Interviewer: This site on SpoVG, a putative bacterial septation protein, combines a charged helix, a polar loop and strands bearing hydrophobic side chains. How does an antibody Fv satisfy all three?

The target sequence is: MEITEVRVFPVNEEKLKAYVTITLDHCFVIRDLKVIHGNTGLFIAMPAKRRKDGTFKDIAHPLNSDTREKMERTILAEYDRELKKGGAAPARATGTDPHED

The starting VH and VL are: VH: EVQLVESGGGLVQPGGSLRLSCVASGLTIYYSAMSWVRQAPGKGLEWVSAILRGTDETYYSDSVKGRFTISRDSSMNTLYLQMDSLRVEDTAVYFCARVRPYTSIDSYENTIAFEYWGQGTLVTVSS VL: QSVVTQPPSVSAAPGQKVTISCSGGSFNIGSNAVSWYQQLPGTAPKLLIYDNNKRASGIPDRFSGSKSGTSATLDITGLQTGDEADYYCGTKGIGNSFAVFGGGTKLTVL

Predicted structure:
């Protein structure tokens, strides 16, 4: 299974840096990943649903550490490239969630 | 398999300088939060410096701030610690460590764990 | 001096249980997850527990962690002579301090 496209939509807030959409094997899309600036730098939050107790449960995620590391590295590399474009291009709705697309 | 291999330790006089290296395999230094942690002979662990994942942000303990500089070279997959104005109290084994990446948005602001460690390199600061 | 404290030593016989404590304040342990490390003599530290109570890969379930308020504990059951080591807790520091470790606890298995 290969990541065949990564789309990064910068928001450039203090914590939330971008929304991310990935395409697997040219045929499957996962939306609502996020680039988050945390206490150890950037991490990739998987799409998640908020539970009634206020915690989050991932609805799509890697099943092993090797896959997670490769996925996150690929996404972060694309995020770096997007920042080199000046990082000025907003998400489709000027920094809002791109999920409606 | 992840490996971290430190080098560059040795004997140096007070006021001297050393540069430590940590070569990584099985992980990418730029896409890892990395840290130096030291241990003086017979003493406990002391955090020294960190460089954050995917950014140029760096942090230093108060005991080394202004004297030590953490950096990395992505092409060599190597973490560095430049140590200037060394003091006797800097004598320690210096470990390179990788911070475990977060896996949940619930914990991204409150979790620090050092998942992988090198073997350490000894720095002795003595007249 | 460390703002996170551990007893300097603990001891017990093989097969017994020990509890190692890690005490701090509201802004370190009280607000942040605790990790635990084992350092066997002459070796680098090894991660045992992260996120208060989650075992690192390959760590047997006789090692367990918990946190309550500003205090954390590491429990080791079924003690073996190979468990004789120094044990450190760690957590996020405050201000410019990325991380802080407890002073360490020497476990002796007699």

Designer: Every structure here is computed, and every verdict on binding is a prediction from a modelled interface, not a measurement. Numbering is sequential along each chain. Antibody residues are marked VH or VL, and unmarked residues are the target's. Each variant is built on and compared with the best design so far, the reference.

Interviewer: What happens with VH p.Gly54Ala, in CDR-H2?

Designer: The glycine only grazes Leu42 and Asp80. The modelled interface improves, and this variant becomes the reference. The new methyl group rests on Leu42, a hydrophobic contact that probably explains the gain. Elsewhere, VH Tyr102 gains a hydrogen bond to the Thr40 backbone, while VH Thr28 leaves Arg73 and VH Tyr31 leaves Ala77.

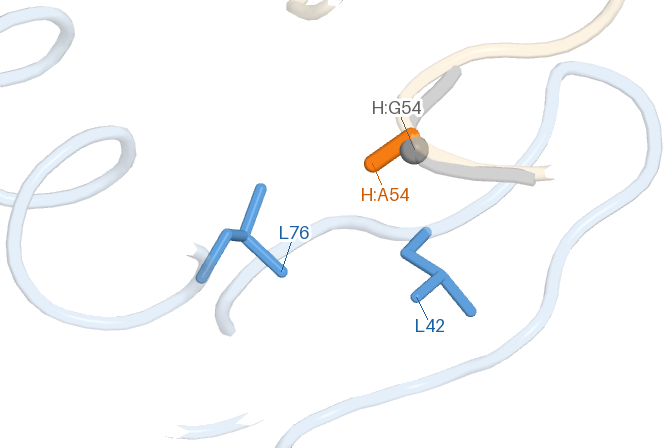
VH p.Gly54Ala is shown with the old residue in gray, the new in orange, and target Leu42 and Leu76 in blue. In every panel, a dashed line is a polar contact in that particular model; the text counts only contacts that most of the models share.

Interviewer: VH Arg98, in CDR-H3, forms a salt bridge with Glu69 on the helix. What about p.Arg98Leu?

Designer: Computed binding goes down sharply. No reliable pose emerges, so the new contacts are unknown. Leucine cannot pair with a carboxylate, and losing that bridge may contribute.

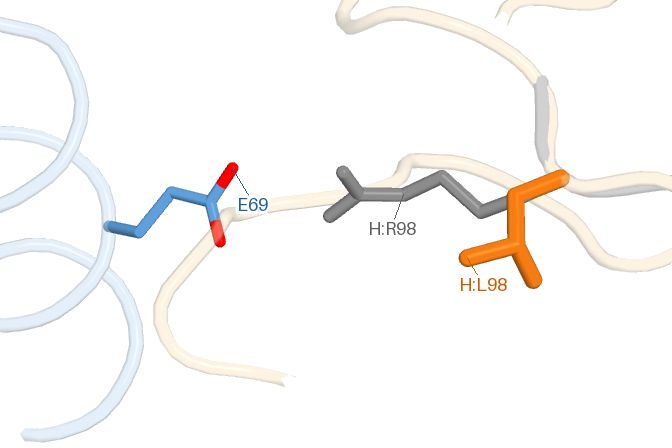
VH p.Arg98Leu is laid onto the reference pose beside target Glu69.

Interviewer: And VH p.Arg53Tyr, in CDR-H2?

Designer: This arginine lies against Glu72 and forms a salt bridge with it. It also hydrogen-bonds to the Leu42 backbone, while its own backbone pairs with those of Thr40 and Leu42. The variant ranks far lower. It cannot be placed with confidence, perhaps because a rigid, neutral ring is a poor substitute for a flexible cation beside Glu72.

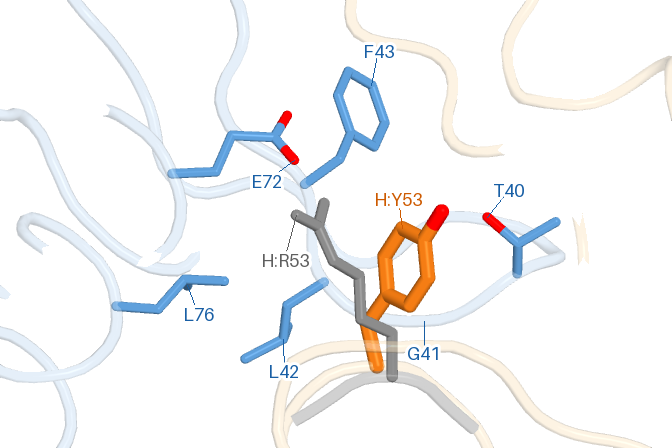
VH p.Arg53Tyr is shown with target Thr40, Leu42 and Glu72.

Interviewer: How does VH p.Arg53Lys fare against those same partners?

Designer: It ranks about level, and the reference keeps arginine. Lysine preserves the backbone pairing and the Glu72 salt bridge, and leans on Leu42 in place of the extra hydrogen bond. This suggests that a positive charge on a long side chain matters more than arginine's particular shape.

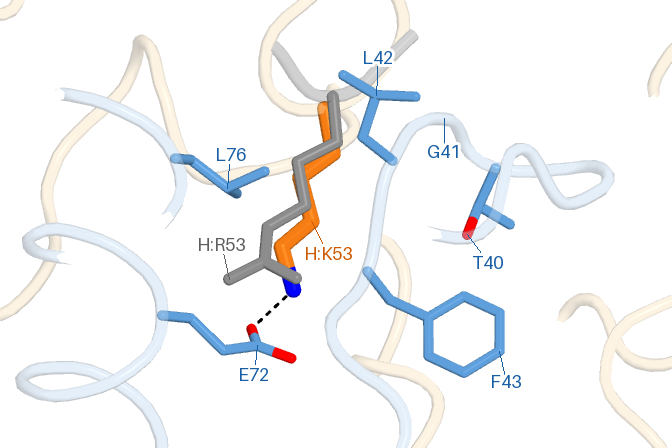
VH p.Arg53Lys is shown with target Thr40, Leu42 and Glu72.

Interviewer: VH Ala54 sits on Leu42. What does p.Ala54Tyr do?

Designer: The modelled interface deteriorates. Tyrosine reaches both Leu42 and Leu76, but VH Tyr31 loses Leu76, VH Arg53 stops packing against Glu72, and VH Tyr102 loses a hydrogen bond to Asn39. The ring seems to win its contact at its neighbours' expense, where a methyl fits without crowding them.

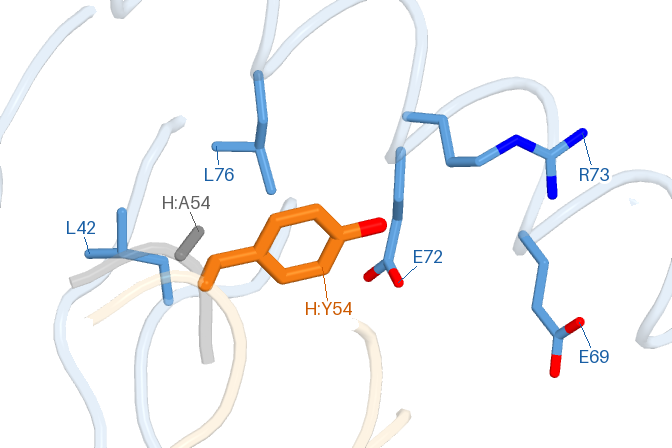
VH p.Ala54Tyr appears with target Leu42, Glu72 and Leu76.

Interviewer: In CDR-H1, VH Tyr31 lies across Arg73 and Leu76 of the helix. What comes of p.Tyr31Asn?

Designer: It is a poorer predicted binder. Asparagine still touches Arg73 but not Leu76, and VH Tyr102 loses its hydrogen bonding to Thr40. A short amide probably cannot cover the leucine as an aromatic ring does.

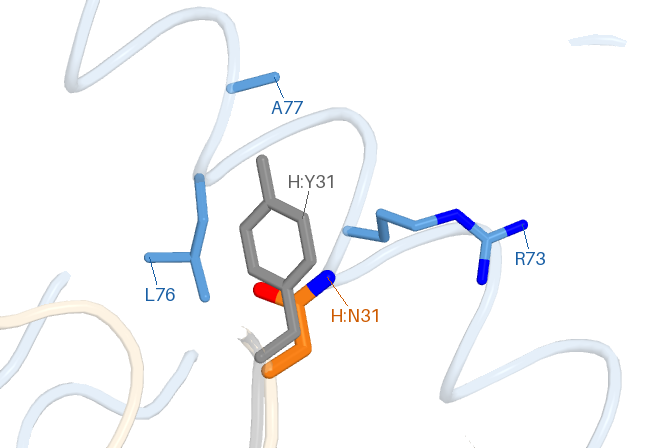
VH p.Tyr31Asn appears with target Arg73, Leu76 and Ala77.

Interviewer: And VH p.Tyr31Asp, replacing the same ring?

Designer: Computed binding drops a long way. Aspartate does form a salt bridge with Arg73, but Leu76 is again uncovered. VH Tyr102 loses its bonds to Thr40, and VH Arg53 its packing on Glu72. The ion pair probably fails to repay the lost packing and the cost of stripping water from a carboxylate.

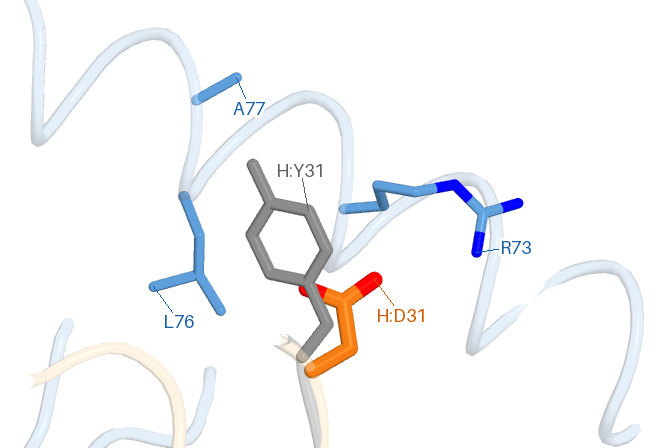
VH p.Tyr31Asp appears with target Arg73, Leu76 and Ala77.

Interviewer: What about VH p.Pro101His, in CDR-H3?

Designer: The proline makes only glancing contact with Glu69. The variant ranks much lower and has no dependable pose. Contacts do not explain this, though proline's constrained backbone may help shape the loop, or histidine may not fit.

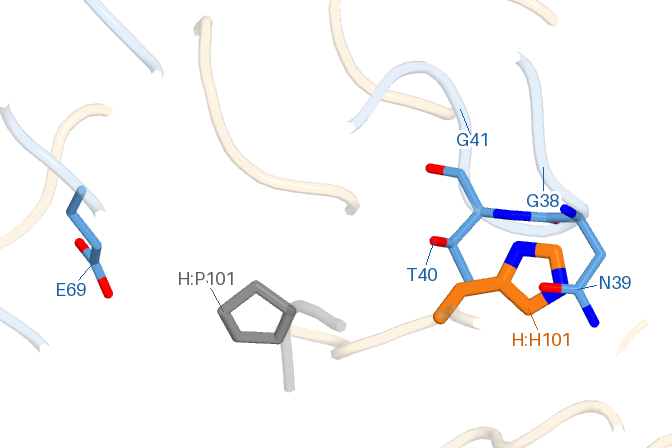
VH p.Pro101His is laid onto the reference pose near target Asn39, Thr40 and Glu69.

Interviewer: VH Leu52, in CDR-H2, rests against Thr40 and Gly41 of the target loop. What follows from p.Leu52Gly?

Designer: Computed binding goes down. Glycine hardly reaches either residue, and hydrogen bonds disappear between VH Arg53 and the Leu42 backbone, and from VH Tyr102 and VH Tyr108 to Asn39. Leucine's bulk likely holds the loop where these polar partners can meet it.

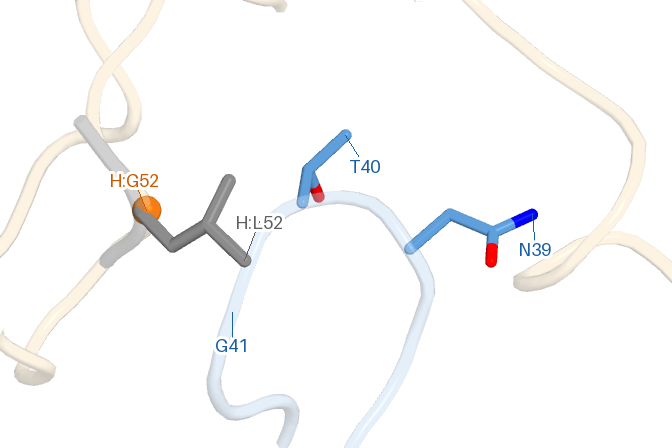
VH p.Leu52Gly is shown with target Asn39, Thr40 and Gly41.

Interviewer: How do VH p.Tyr102Pro and VH p.Ile105Leu do together?

Designer: Both are in CDR-H3. The tyrosine hydrogen-bonds to Asn39 and Thr40 and contacts Thr40 and Phe43, while the isoleucine touches Ala45 and Phe56. The pair gives a better predicted binder, and both are carried forward. Proline keeps only Phe43, and leucine adds Ile36 to the existing contacts. Fuller coverage of the hydrophobic strands or a stiffer loop could outweigh the lost hydrogen bonds, but neither substitution can be credited alone.

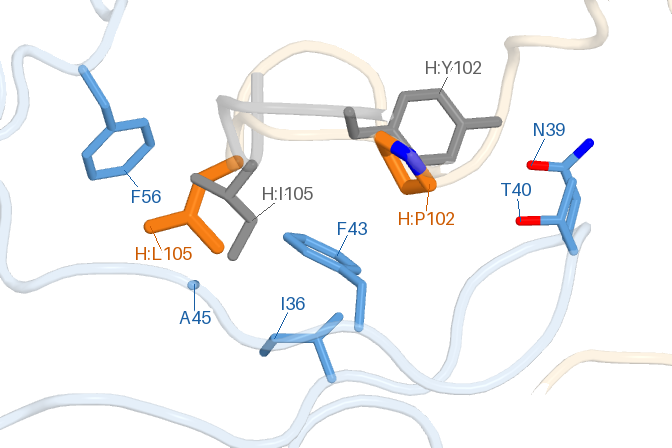
VH p.Tyr102Pro and p.Ile105Leu are shown with target Ile36, Thr40, Phe43, Ala45 and Phe56.

Interviewer: With VH Leu105 now on Ile36, Ala45 and Phe56, what does p.Leu105Glu do?

Designer: It ranks lower, although glutamate keeps those contacts and adds a salt bridge to Lys34. Placing a charge against so nonpolar a patch probably costs more than the bridge returns.

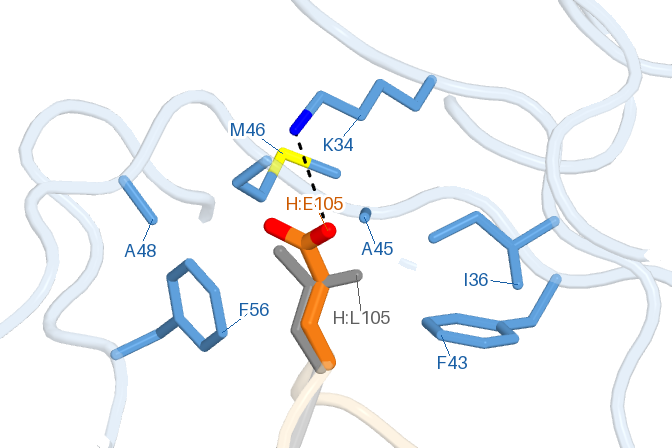
VH p.Leu105Glu appears with target Lys34, Ile36, Ala45 and Phe56.

Interviewer: Next door, VH Ser104 just brushes Phe43. What about p.Ser104Phe?

Designer: The modelled interface deteriorates. Phenylalanine finds His61, Pro62 and Leu63, but the pose shifts. VH Thr103 comes off Arg68, and VH Leu105 off Ile36 and Ala45. The large ring appears to draw the loop away from a better seat.

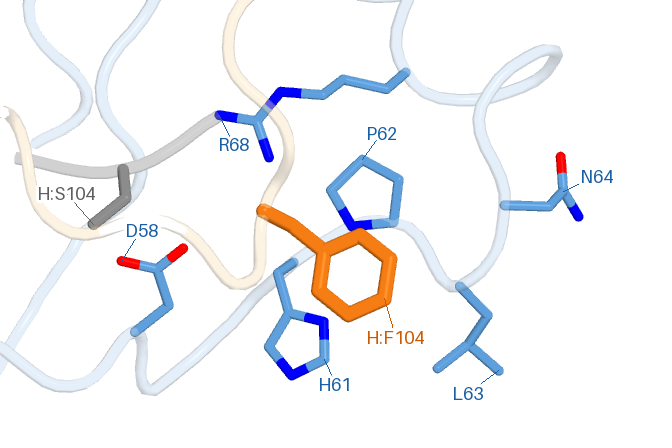
VH p.Ser104Phe is shown near target His61, Pro62 and Leu63, with the reference binder laid onto the new pose.

Interviewer: And VH p.Glu57Tyr, in CDR-H2?

Designer: The glutamate lies against His37 and hydrogen-bonds to it. Tyrosine makes a poorer predicted binder. It keeps the contact without the hydrogen bond, which suggests that the polar interaction is the valuable part.

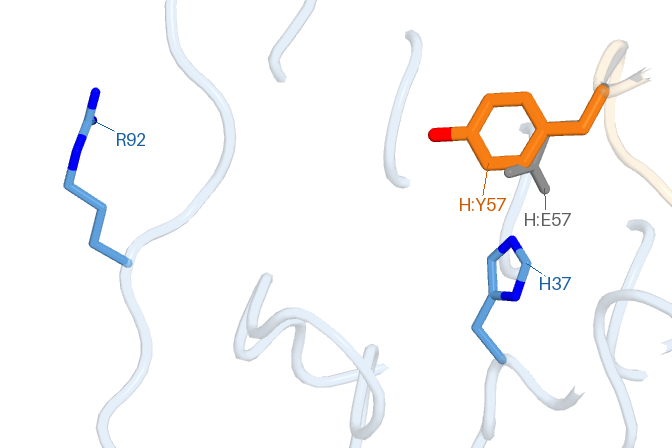
VH p.Glu57Tyr appears with target His37 and Arg92.

Interviewer: VH Ser107, in CDR-H3, has no lasting contact with the target. What happens with p.Ser107Asn?

Designer: Computed binding goes up, making this the new reference. Asparagine has no persistent target partner either, so the contacts leave the gain unexplained. An effect on the loop's own conformation is possible.

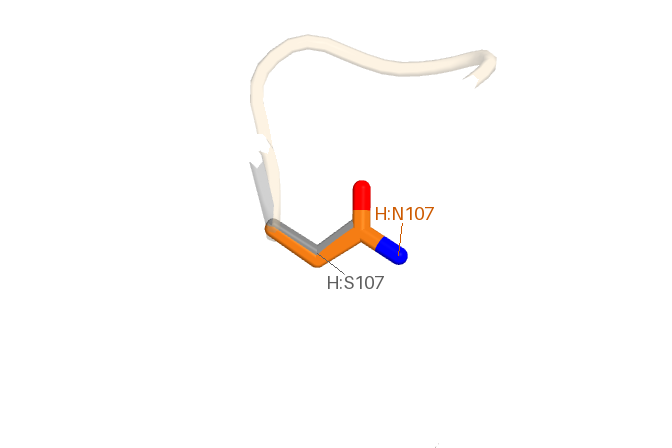
VH p.Ser107Asn is shown with no target residue close enough to draw.

Interviewer: VL Asn52, in CDR-L2, also lacks a regular target partner. What about p.Asn52Asp?

Designer: The ranking is essentially unchanged, and the substitution is not kept. Aspartate does not engage the target either, so its charge is presumably too remote to matter.

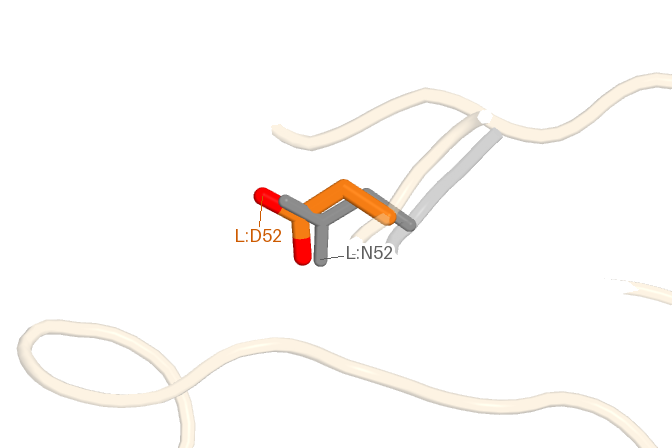
VL p.Asn52Asp is shown with no target residue within drawing range.

Interviewer: What does VH p.Arg98Glu do when combined with VH p.Tyr108Ser?

Designer: The arginine pairs with Glu69. The tyrosine, also in CDR-H3, covers Ile36 and Phe43 and bonds backbone to backbone with Asn39. This variant ranks lower. Glutamate finds no stable partner, while serine keeps Phe43 and the backbone bond, loses Ile36 and hydrogen-bonds to Lys15. VH Glu109 shifts its packing from Lys15 to Gly38.

Either the missing salt bridge or the reduced hydrophobic cover could be responsible. The setback is smaller than with VH p.Arg98Leu, so loss of the bridge is probably not the whole explanation for that earlier result.

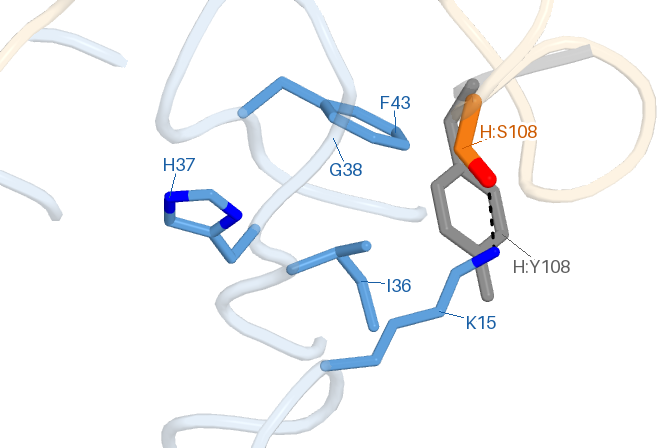
VH p.Tyr108Ser appears with target Lys15, Ile36 and Phe43.

Interviewer: In CDR-H1, what about VH p.Tyr31Trp with VH p.Ala33Tyr?

Designer: The tyrosine covers Arg73 and Leu76, and the alanine touches Thr40. The modelled interface deteriorates badly. Both new residues keep those partners, and hydrogen bonds appear from VH Thr28 to Arg73 and from VL Ser97 to the Asn39 backbone. However, VL Phe98 loses Thr40. Crowding around that threonine is plausible, but the effects of the two enlargements cannot be separated.

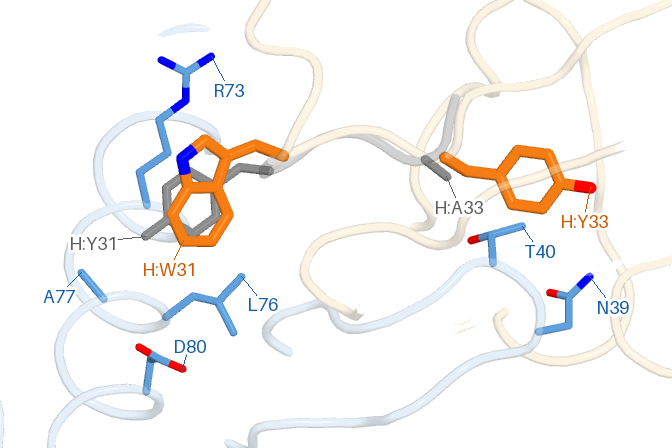
VH p.Tyr31Trp and p.Ala33Tyr appear with target Asn39, Thr40, Arg73 and Leu76.

Interviewer: And VH p.Tyr108Ile, replacing the ring that lies on Ile36 and Phe43?

Designer: Computed binding goes down. Isoleucine keeps both contacts and the backbone bond to Asn39, and VH Glu109 gains Gly38, so the contacts offer no clear cause. A flat ring may simply fit this surface better than a branched side chain.

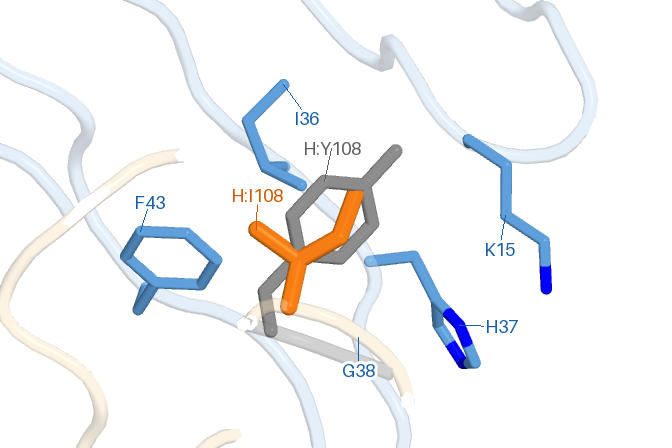
VH p.Tyr108Ile is shown with target Ile36, Gly38 and Phe43.

Interviewer: Which design ranks highest overall?

Designer: The one carrying VH p.Gly54Ala, p.Tyr102Pro, p.Ile105Leu and p.Ser107Asn. It is a far better predicted binder than the start, with a confidently modelled interface.

Its sequences are: VH: EVQLVESGGGLVQPGGSLRLSCVASGLTIYYSAMSWVRQAPGKGLEWVSAILRATDETYYSDSVKGRFTISRDSSMNTLYLQMDSLRVEDTAVYFCARVRPPTSLDNYENTIAFEYWGQGTLVTVSS VL: QSVVTQPPSVSAAPGQKVTISCSGGSFNIGSNAVSWYQQLPGTAPKLLIYDNNKRASGIPDRFSGSKSGTSATLDITGLQTGDEADYYCGTKGIGNSFAVFGGGTKLTVL

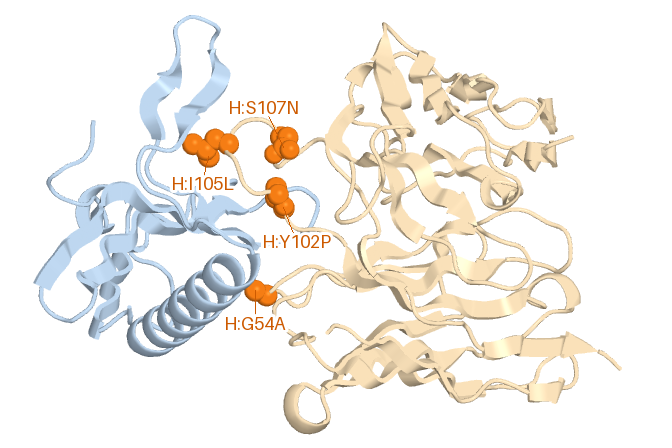
The whole final complex is shown with the target in pale blue, the binder in pale orange, and side chains that differ from the start as orange spheres.

Interviewer: So what does this target want from a binder?

Designer: Along the helix, the predictions favor arginine or lysine at VH 53 facing Glu72, arginine at VH 98 facing Glu69, and tyrosine at VH 31 across Arg73 and Leu76. Around the target loop, they favor leucine's bulk at VH 52, a small alanine at VH 54 and a hydrogen-bonding glutamate at VH 57. Backbone pairing from VH 53 and VH 108 holds this stretch, while VH Ala33 and VL Phe98 flank Thr40.

On the strands, they favor hydrophobic cover from VH Leu105, in company with VH Pro102, and from the ring of VH Tyr108. VH Pro101 and VH Asn107 are also preferred, despite little or no target contact.

The predictions argue against trading hydrophobic cover for a salt bridge at VH 31 or VH 105, placing large rings at VH 53, VH 54 or VH 104, and enlarging VH 31 and VH 33 together. At this site, a new contact often fails to repay the packing it disturbs.